# Editing a nanobody against a Streptomycetaceae antibiotic biosynthesis monooxygenase

The nanobody covers a helical surface on its target, an antibiotic biosynthesis monooxygenase from Streptomycetaceae. Two stretches of chain form this surface: one is rich in charged side chains, and the other runs from a pair of acids into a patch of alanines and leucines.

Target sequence: MIRTALDMHVREGCTDAFERTWRDAAEVASRYPGSIGQTMLRGAGDPLRYTITADWETAEHLARYQRSEDRQALSAALDQLRDSATKTLFEVVAHIASPAPSETSPTEKGTAPR

Starting nanobody: EVQLVESGGGLVQPGGSLTLSCAASGFTISKGLLAWYRQAPGKKRELVAFINRSGIASYMDSVKGRFTISRDNAKNSVYLQMNSLRAEDTAVYYCAALDVSTGKRSWGQGTLVTVSS

Here is the predicted structure of the unmutated complex.
């Protein structure tokens, strides 16, 4: 599993537009083969700092998405809203989930994907 | 069925202006990411302009300051205002829409823009 971390400085006054544009980009990316999930983080002490993490099954899956016209168009739109972007690539070597609490679970109507 | 129909192409002199229009049917453009592409003879298709659902636009460097993409959700249409046209802008221009909910991209048939004396 490959994880990207994209650290960005969003232009002052652009955070609402940036978050909406990212949601569009994330929706598109989520439909590509090998996409596992994405998370947007905003700096707790700096509201103009954002980190996007994205998990992909393989580096090849990520590379196919990165070469797509979809990625090019969405990246160009995000570039108008940010001053800087720094990408770091990781291989996920371990993940340990905390045990789920034994509490009343929220009711979720099941949509079984398979 | 989604249809995108471009119009407004034609012959124009250098320094002139054109407005390209793209009318959509079978698709509500407020749900889509919209773009104009162009393809000159013997060249690869290239992204000219892009506009997201919130109205944030981006442009290729060679057209910045000359071209403006816009959307009119009420008319279900997208536009490209082209000013200060140059011979290098001669191409077939294509409207494209990407449906965010399905990931499906749709293309128009294209409209020819010729910039010549």
């Amino acid at each position: 599993m490959i994880r990207t971390a994209l650290d960005m400085h969003v232009r002052e006054g652009c955070t609402d537009a940036f978050e909406r544009t990212w949601r569009d980009a994330a929706e598109v990316a989520s439909r590509y083969p090998g996409s596992i999930g994405q998370t947007m983080l905003r700096g707790a002490g700096d509201p103009l700092r954002y980190t996007i993490t994205a998990d992909w099954e393989t580096a090849e899956h990520l590379a196919r998405y990165q070469r797509s016209e979809d990625r090019q168009a969405l990246s160009a739109a995000l570039d108008q809203l940010r001053d800087s972007a720094t990408k770091t690539l990781f291989e996920v070597v371990a993940h340990i989930a905390s045990p789920a609490p034994s509490e009343t679970s929220p009711t979720e109507k099941g949509t079984a994907p398979r | 069925e989604v249809q995108l129909v471009e119009s407004g192409g034609g012959l124009v002199q250098p320094g002139g202006s054109l407005t390209l229009s793209c009318a959509a049917s079978g698709f509500t453009i407020s749900k889509g990411l919209l773009a104009w592409y162009r393809q000159a003879p013997g060249k690869k298709r290239e992204l000219v302009a892009f506009i997201n659902r919130s109205g944030i636009a981006s442009y290729m460097d060679s057209v910045k300051g000359r071209f403006t993409i816009s959307r009119d959700n009420a008319k279900n249409s997208v536009y490209l205002q082209m000013n200060s046209l140059r011979a290098e802008d001669t191409a077939v221009y294509y409207c494209a829409a990407l449906d965010v909910s399905t990931g499906k991209r749709s293309w128009g048939q294209g409209t020819l823009v010729t910039v010549s004396s």

All structures and binding outcomes here are computed predictions, not measurements. Numbering is sequential along each chain rather than by an antibody scheme, and residues belong to the binder unless labelled as the target's.

## F50->E, S101->G, G103->N

Together, F50->E, S101->G and G103->N are predicted to be harmful. In the starting design, F50 of CDR2 rests on target A73 and A77, while in CDR3 the S101 backbone hydrogen-bonds to target R31 and G103 grazes it. The variant has no reliable pose. A charge against alanines is a plausible cause, though any of the edits could contribute.

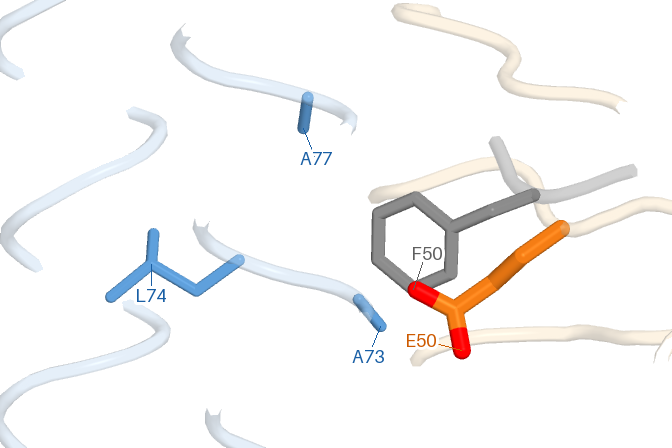
F50->E beside target A73, L74 and A77, with the old side chain gray, the new one orange and target residues blue. These views use one predicted model apiece and draw its polar contacts as dashes; the description keeps to bonds found in a majority of the models.

## F50->Y, N52->D, R53->G

Predicted affinity is lower with F50->Y, N52->D and R53->G. Besides altering the ring on the alanine patch, they replace N52, which hydrogen-bonds to target T21, and R53, which forms a salt bridge with target D24. The new contacts are uncertain, but a more negative CDR2 may suit that aspartate poorly.

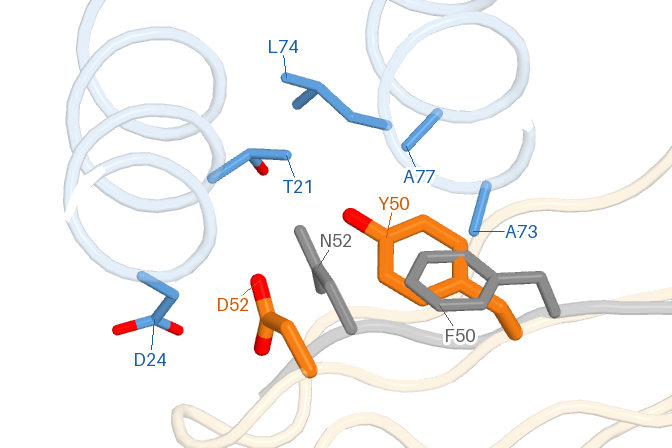
F50->Y and N52->D with target T21, D24, A73 and A77.

## I56->L, S101->T, T102->N

The design with I56->L, S101->T and T102->N underperforms in silico. I56 originally lies against target A17 and L81, while S101 and T102 meet target R31. These mild substitutions leave no dependable pose, and the old contacts do not explain why.

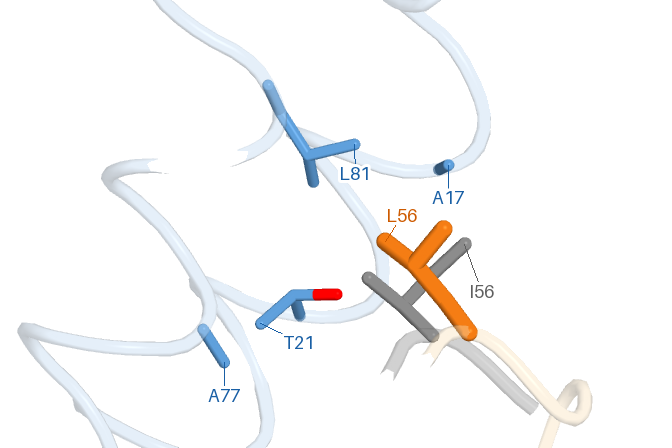
I56->L near target A17, T21, A77 and L81.

## L33->N, R53->H, I56->L

L33->N, R53->H and I56->L lower predicted affinity. L33 of CDR1 touches target D24 and L74, R53 pairs with that same aspartate, and I56 reaches target L81. The variant cannot be placed confidently. Asparagine may weaken the packing, and a short, mostly neutral histidine probably cannot sustain the salt bridge.

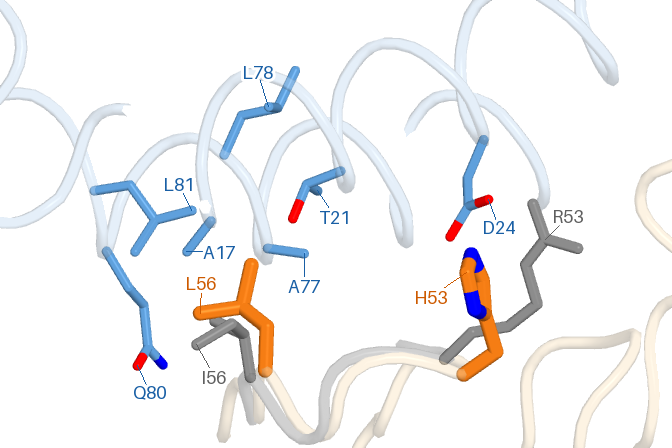
I56->L and R53->H, overlaid on the earlier pose, near target A17, D24 and L81.

## S58->V

S58->V is predicted to be helpful and gives the new working design. Serine at this CDR2 position touches target A76, A77 and Q80. Valine keeps only target A77, and L98 loses contact with target D70. The gain may therefore come from better matched chemistry, since valine meets an alanine methyl group without burying a hydroxyl.

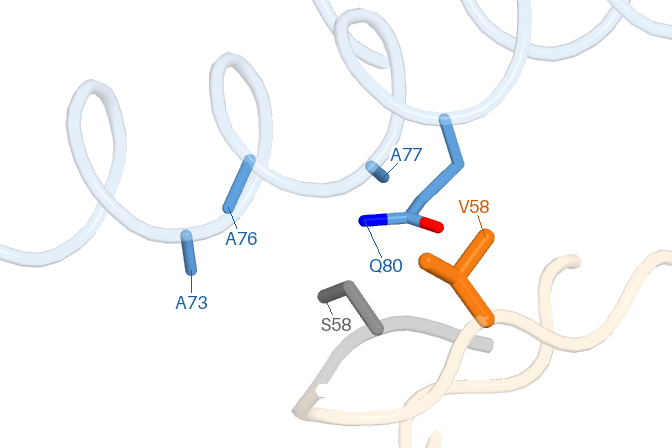
S58->V with target A73, A76, A77 and Q80.

## G103->D

Predicted affinity is much lower with G103->D. Glycine only brushes target R31, and aspartate leaves the complex without a trustworthy pose. An acid beside an arginine can look attractive, but target V28 and D70 are also close, so charge burial or repulsion may outweigh any pairing.

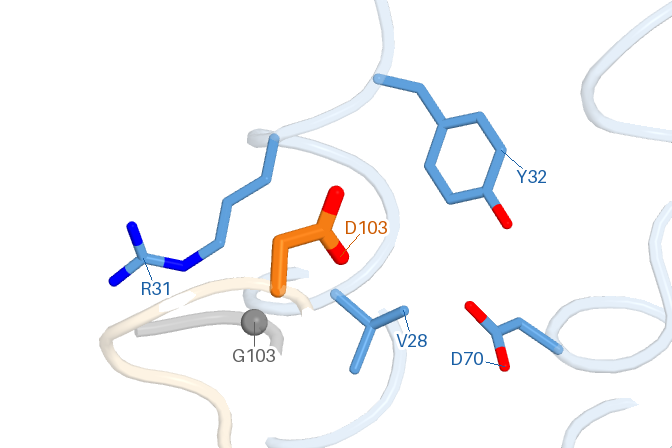
G103->D among target V28, R31, Y32 and D70.

## A57->L, G103->A, R105->K

The combination of A57->L, G103->A and R105->K strongly outperforms the working design in silico, and all three carry forward. Position 57 goes from no steady contact to grazing target Q80. A103 nestles against target V28 and R31, where glycine hardly reached. K105 keeps arginine's salt bridge to target D70 and adds one to target E69.

Elsewhere, L98 regains target D70 and F50 loses target L74. The added methyl group and broader charge pairing are plausible benefits, but neither is tested alone.

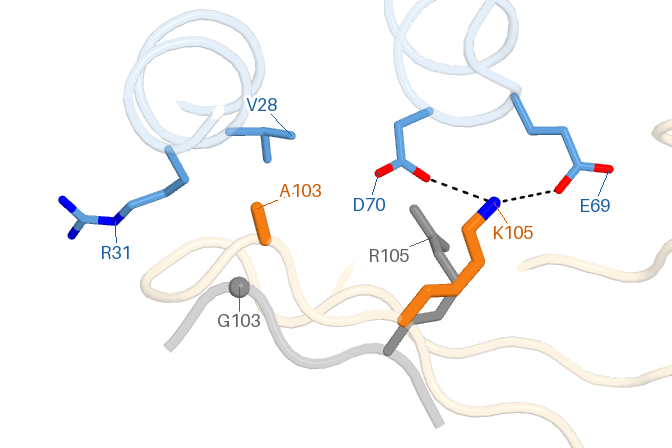
G103->A and R105->K with target V28, R31, E69 and D70.

## G32->L

G32->L is predicted to be harmless, leaving the design about level, and is not kept. Neither residue at this CDR1 position steadily contacts the target, which may explain the tolerance, although neighboring L33 loses its packing against target L74.

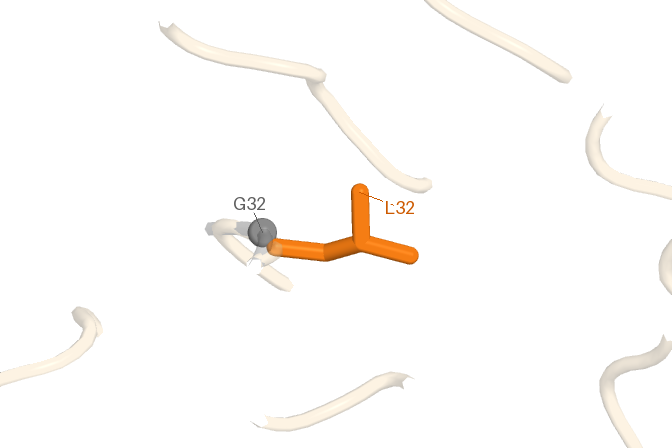
G32->L, with no target residue close enough to draw.

## I56->V, L98->H, S101->Y

With I56->V, L98->H and S101->Y, predicted affinity falls sharply. In the working design, I56 sits against target A77, Q80 and L81, L98 against target V28 and D70, and the S101 backbone bonds to target R31. No convincing pose remains, perhaps because the new rings fit poorly between CDR3 and the target.

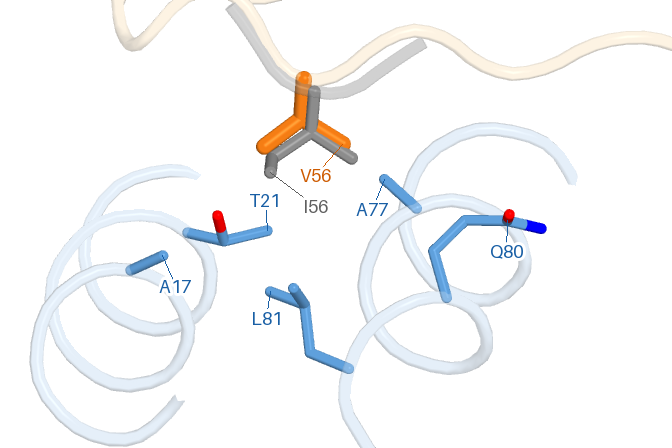
I56->V, overlaid on the earlier pose, near target A77, Q80 and L81.

## L33->N, L57->Y, V58->Y

L33->N, L57->Y and V58->Y are predicted to be very harmful as a set. Beforehand, L33 contacts target D24 and L74, L57 skims target Q80, and V58 covers target A76 and A77. The new arrangement is unresolved. Tyrosine may be too large for valine's place, and asparagine gives up nonpolar surface.

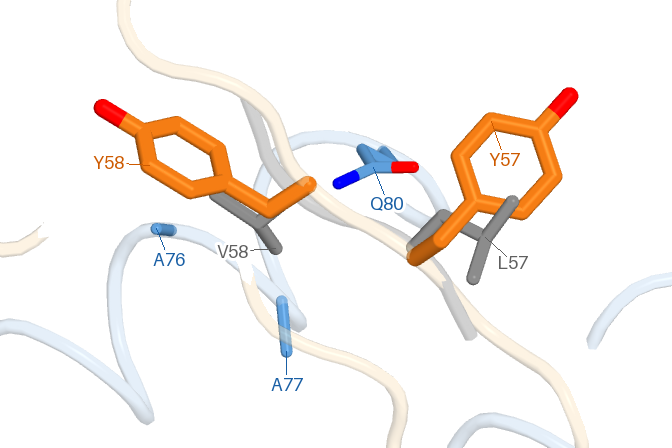
V58->Y and L57->Y beside target A76, A77 and Q80.

## R53->V, S54->E, I56->A

The design carrying R53->V, S54->E and I56->A underperforms badly in silico. It removes the charge that pairs with target D24, replaces the serine that hydrogen-bonds to target R20, and trims the side chain on target A77, Q80 and L81. Glutamate could in principle pair with target R20, but no reliable pose supports that.

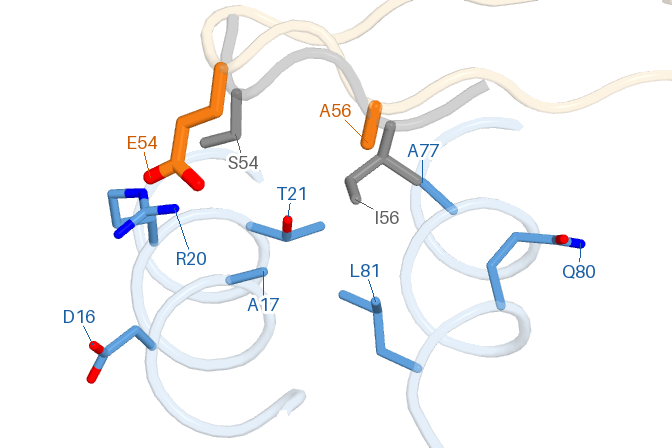
I56->A and S54->E, overlaid on the earlier pose, near target R20, A77, Q80 and L81.

## N52->S, R53->K, A103->D

Predicted affinity is far lower after N52->S, R53->K and A103->D. The replaced residues engage target T21, target D24, and target V28 and R31, respectively, and their successors cannot be located with confidence. Lysine preserves the positive charge, but aspartate at 103, already damaging alone, is a reasonable suspect.

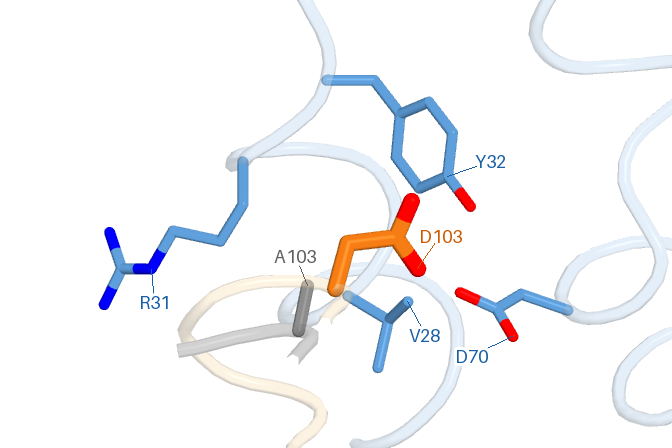
A103->D, overlaid on the earlier pose, among target V28, R31, Y32 and D70.

## L33->K, V100->L, T102->R

L33->K, V100->L and T102->R greatly lower predicted affinity. L33 had leaned on target D24 and L74, V100 on target D24 and E27, and T102 lightly on target R31. With the pose uncertain, explanations are tentative: lysine may bury a charge, and arginine may repel target R31.

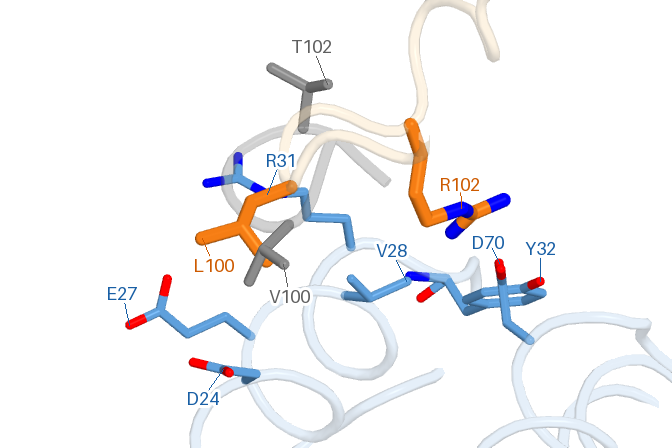
V100->L and T102->R with target D24, E27, V28 and R31.

## K31->E, S54->V, I56->V

Together, K31->E, S54->V and I56->V are predicted to be helpful, and they join the working design. Binder position 31 has no steady contact before or after. V54 exchanges serine's hydrogen bond to target R20 for packing, which arginine's long hydrocarbon stem can support. V56 retains target A77, Q80 and L81, while L33 loses its packing on target L74. The contacts do not single out the source of the gain.

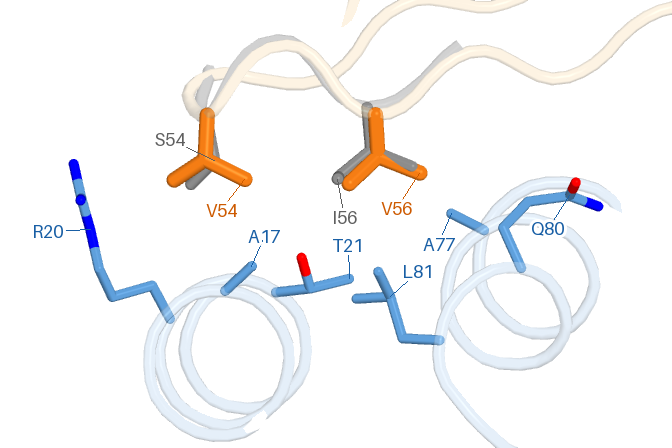
I56->V and S54->V with target R20, A77, Q80 and L81.

## L33->F, V58->E, S101->F

The set L33->F, V58->E and S101->F underperforms by a wide margin in silico. L33 now only grazes target D24 and L74, V58 lies on target A76 and A77, and S101 bonds through its backbone to target R31. The variant finds no credible pose, possibly because it brings a charge to the alanines and adds bulky rings.

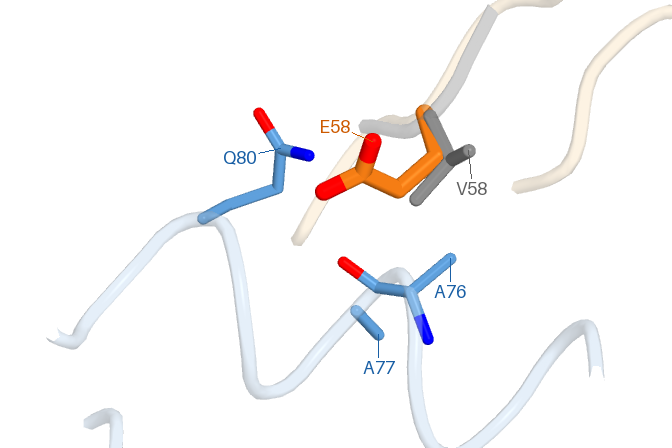
V58->E, overlaid on the earlier pose, beside target A76, A77 and Q80.

## R53->Q

R53->Q is predicted to be very harmful. Arginine's salt bridge with target D24 dwindles to a faint touch, and new packing of V100 on target V28 does not compensate. Glutamine is polar but shorter and neutral, so this lone edit suggests that arginine's charge and reach matter.

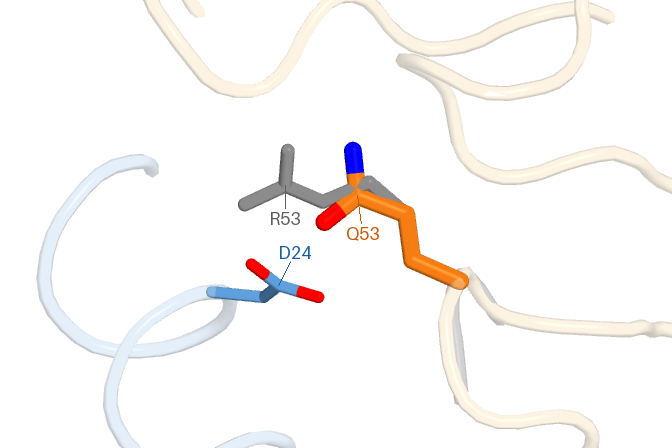
R53->Q beside target D24.

## V58->I, L98->F, K105->N

Predicted affinity drops steeply with V58->I, L98->F and K105->N. The first two enlarge side chains already seated on target A76 and A77 and on target V28 and D70. The third removes the charge bridging target E69 and D70. Either crowding or lost attraction could explain why no clear pose emerges.

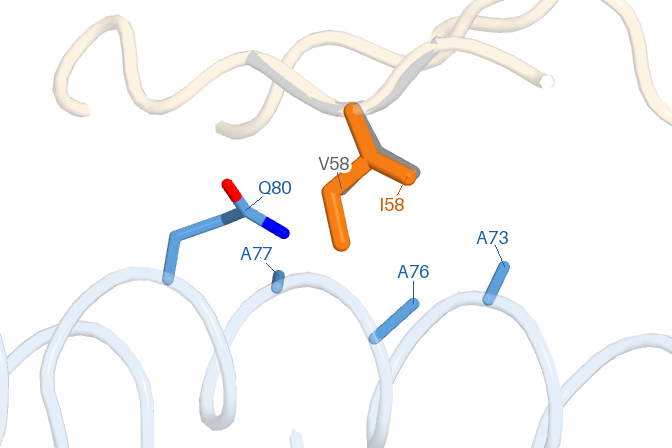
V58->I, overlaid on the earlier pose, near target A73, A76, A77 and Q80.

## S101->Q, T102->Q, A103->Q

The design with S101->Q, T102->Q and A103->Q underperforms in silico. Q103 preserves alanine's packing on target V28 and R31. However, position 101 loses its backbone hydrogen bond to target R31, position 102 loses its light touch there, and L98 leaves target D70. Side-chain edits can thus cost a backbone contact, presumably by shifting the loop.

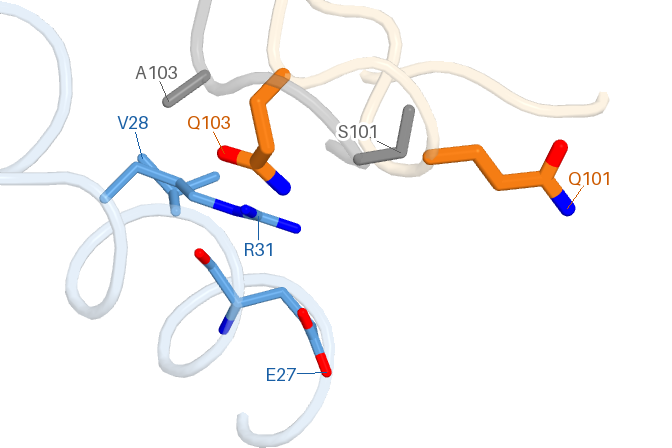
A103->Q and S101->Q with target E27, V28 and R31.

## G32->L, V56->I, L57->P

G32->L, V56->I and L57->P are predicted to be strongly harmful together. L32 makes no steady contact, I56 keeps valine's partners, and position 57 goes from brushing target Q80 to a backbone hydrogen bond with it. F50 trades target A77 for target L74, while framework residues R45 and L47 lose a salt bridge to target E69 and packing on target A73, respectively. Since L32 and I56 were tolerated earlier, proline's rigid backbone may be repositioning the binder.

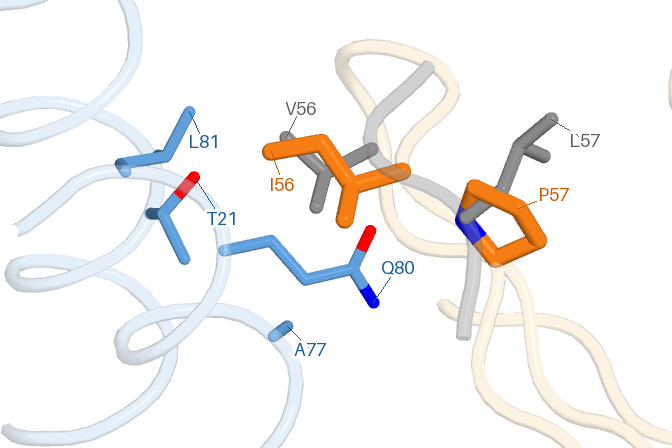
V56->I and L57->P with target T21, A77, Q80 and L81.

## The final design: K31->E, S54->V, I56->V, A57->L, S58->V, G103->A, R105->K

The best design carries these seven edits, far outperforms the start in silico, and has a confidently predicted interface.

Final sequence: EVQLVESGGGLVQPGGSLTLSCAASGFTISEGLLAWYRQAPGKKRELVAFINRVGVLVYMDSVKGRFTISRDNAKNSVYLQMNSLRAEDTAVYYCAALDVSTAKKSWGQGTLVTVSS

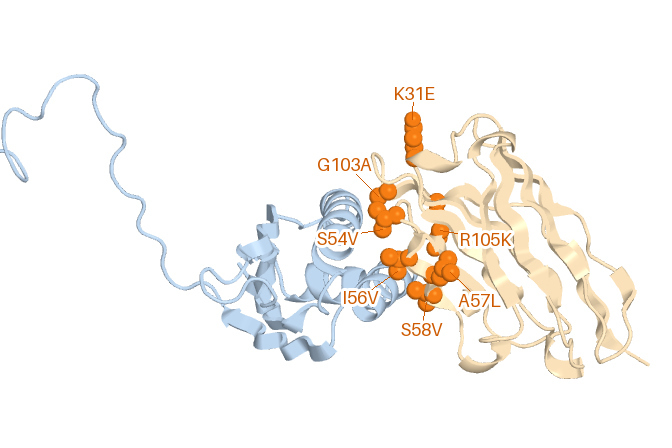
The whole final complex, with the target pale blue, the binder pale orange and side chains that differ from the start as orange spheres.

## What this target wants from a binder

The predictions favor positive side chains opposite the target's acids: R53 at target D24, and K105 and R45 at the target E69 and D70 pair. Over the target's alanine-rich helix they favor nonpolar L47, F50, V56 and V58, with V54 and N52 meeting target R20 and T21 alongside. In CDR3, they favor aliphatic L98, V100 and a small A103 around target E27 and V28, with the S101 backbone bonded to target R31.

Single edits give the firmest predicted preferences: keep arginine at 53, choose valine over serine at 58, and avoid aspartate at 103. Combined edits argue more tentatively against acids at 50 or 58, polar residues at 33, proline at 57, and bulky rings at 58, 98 or 101.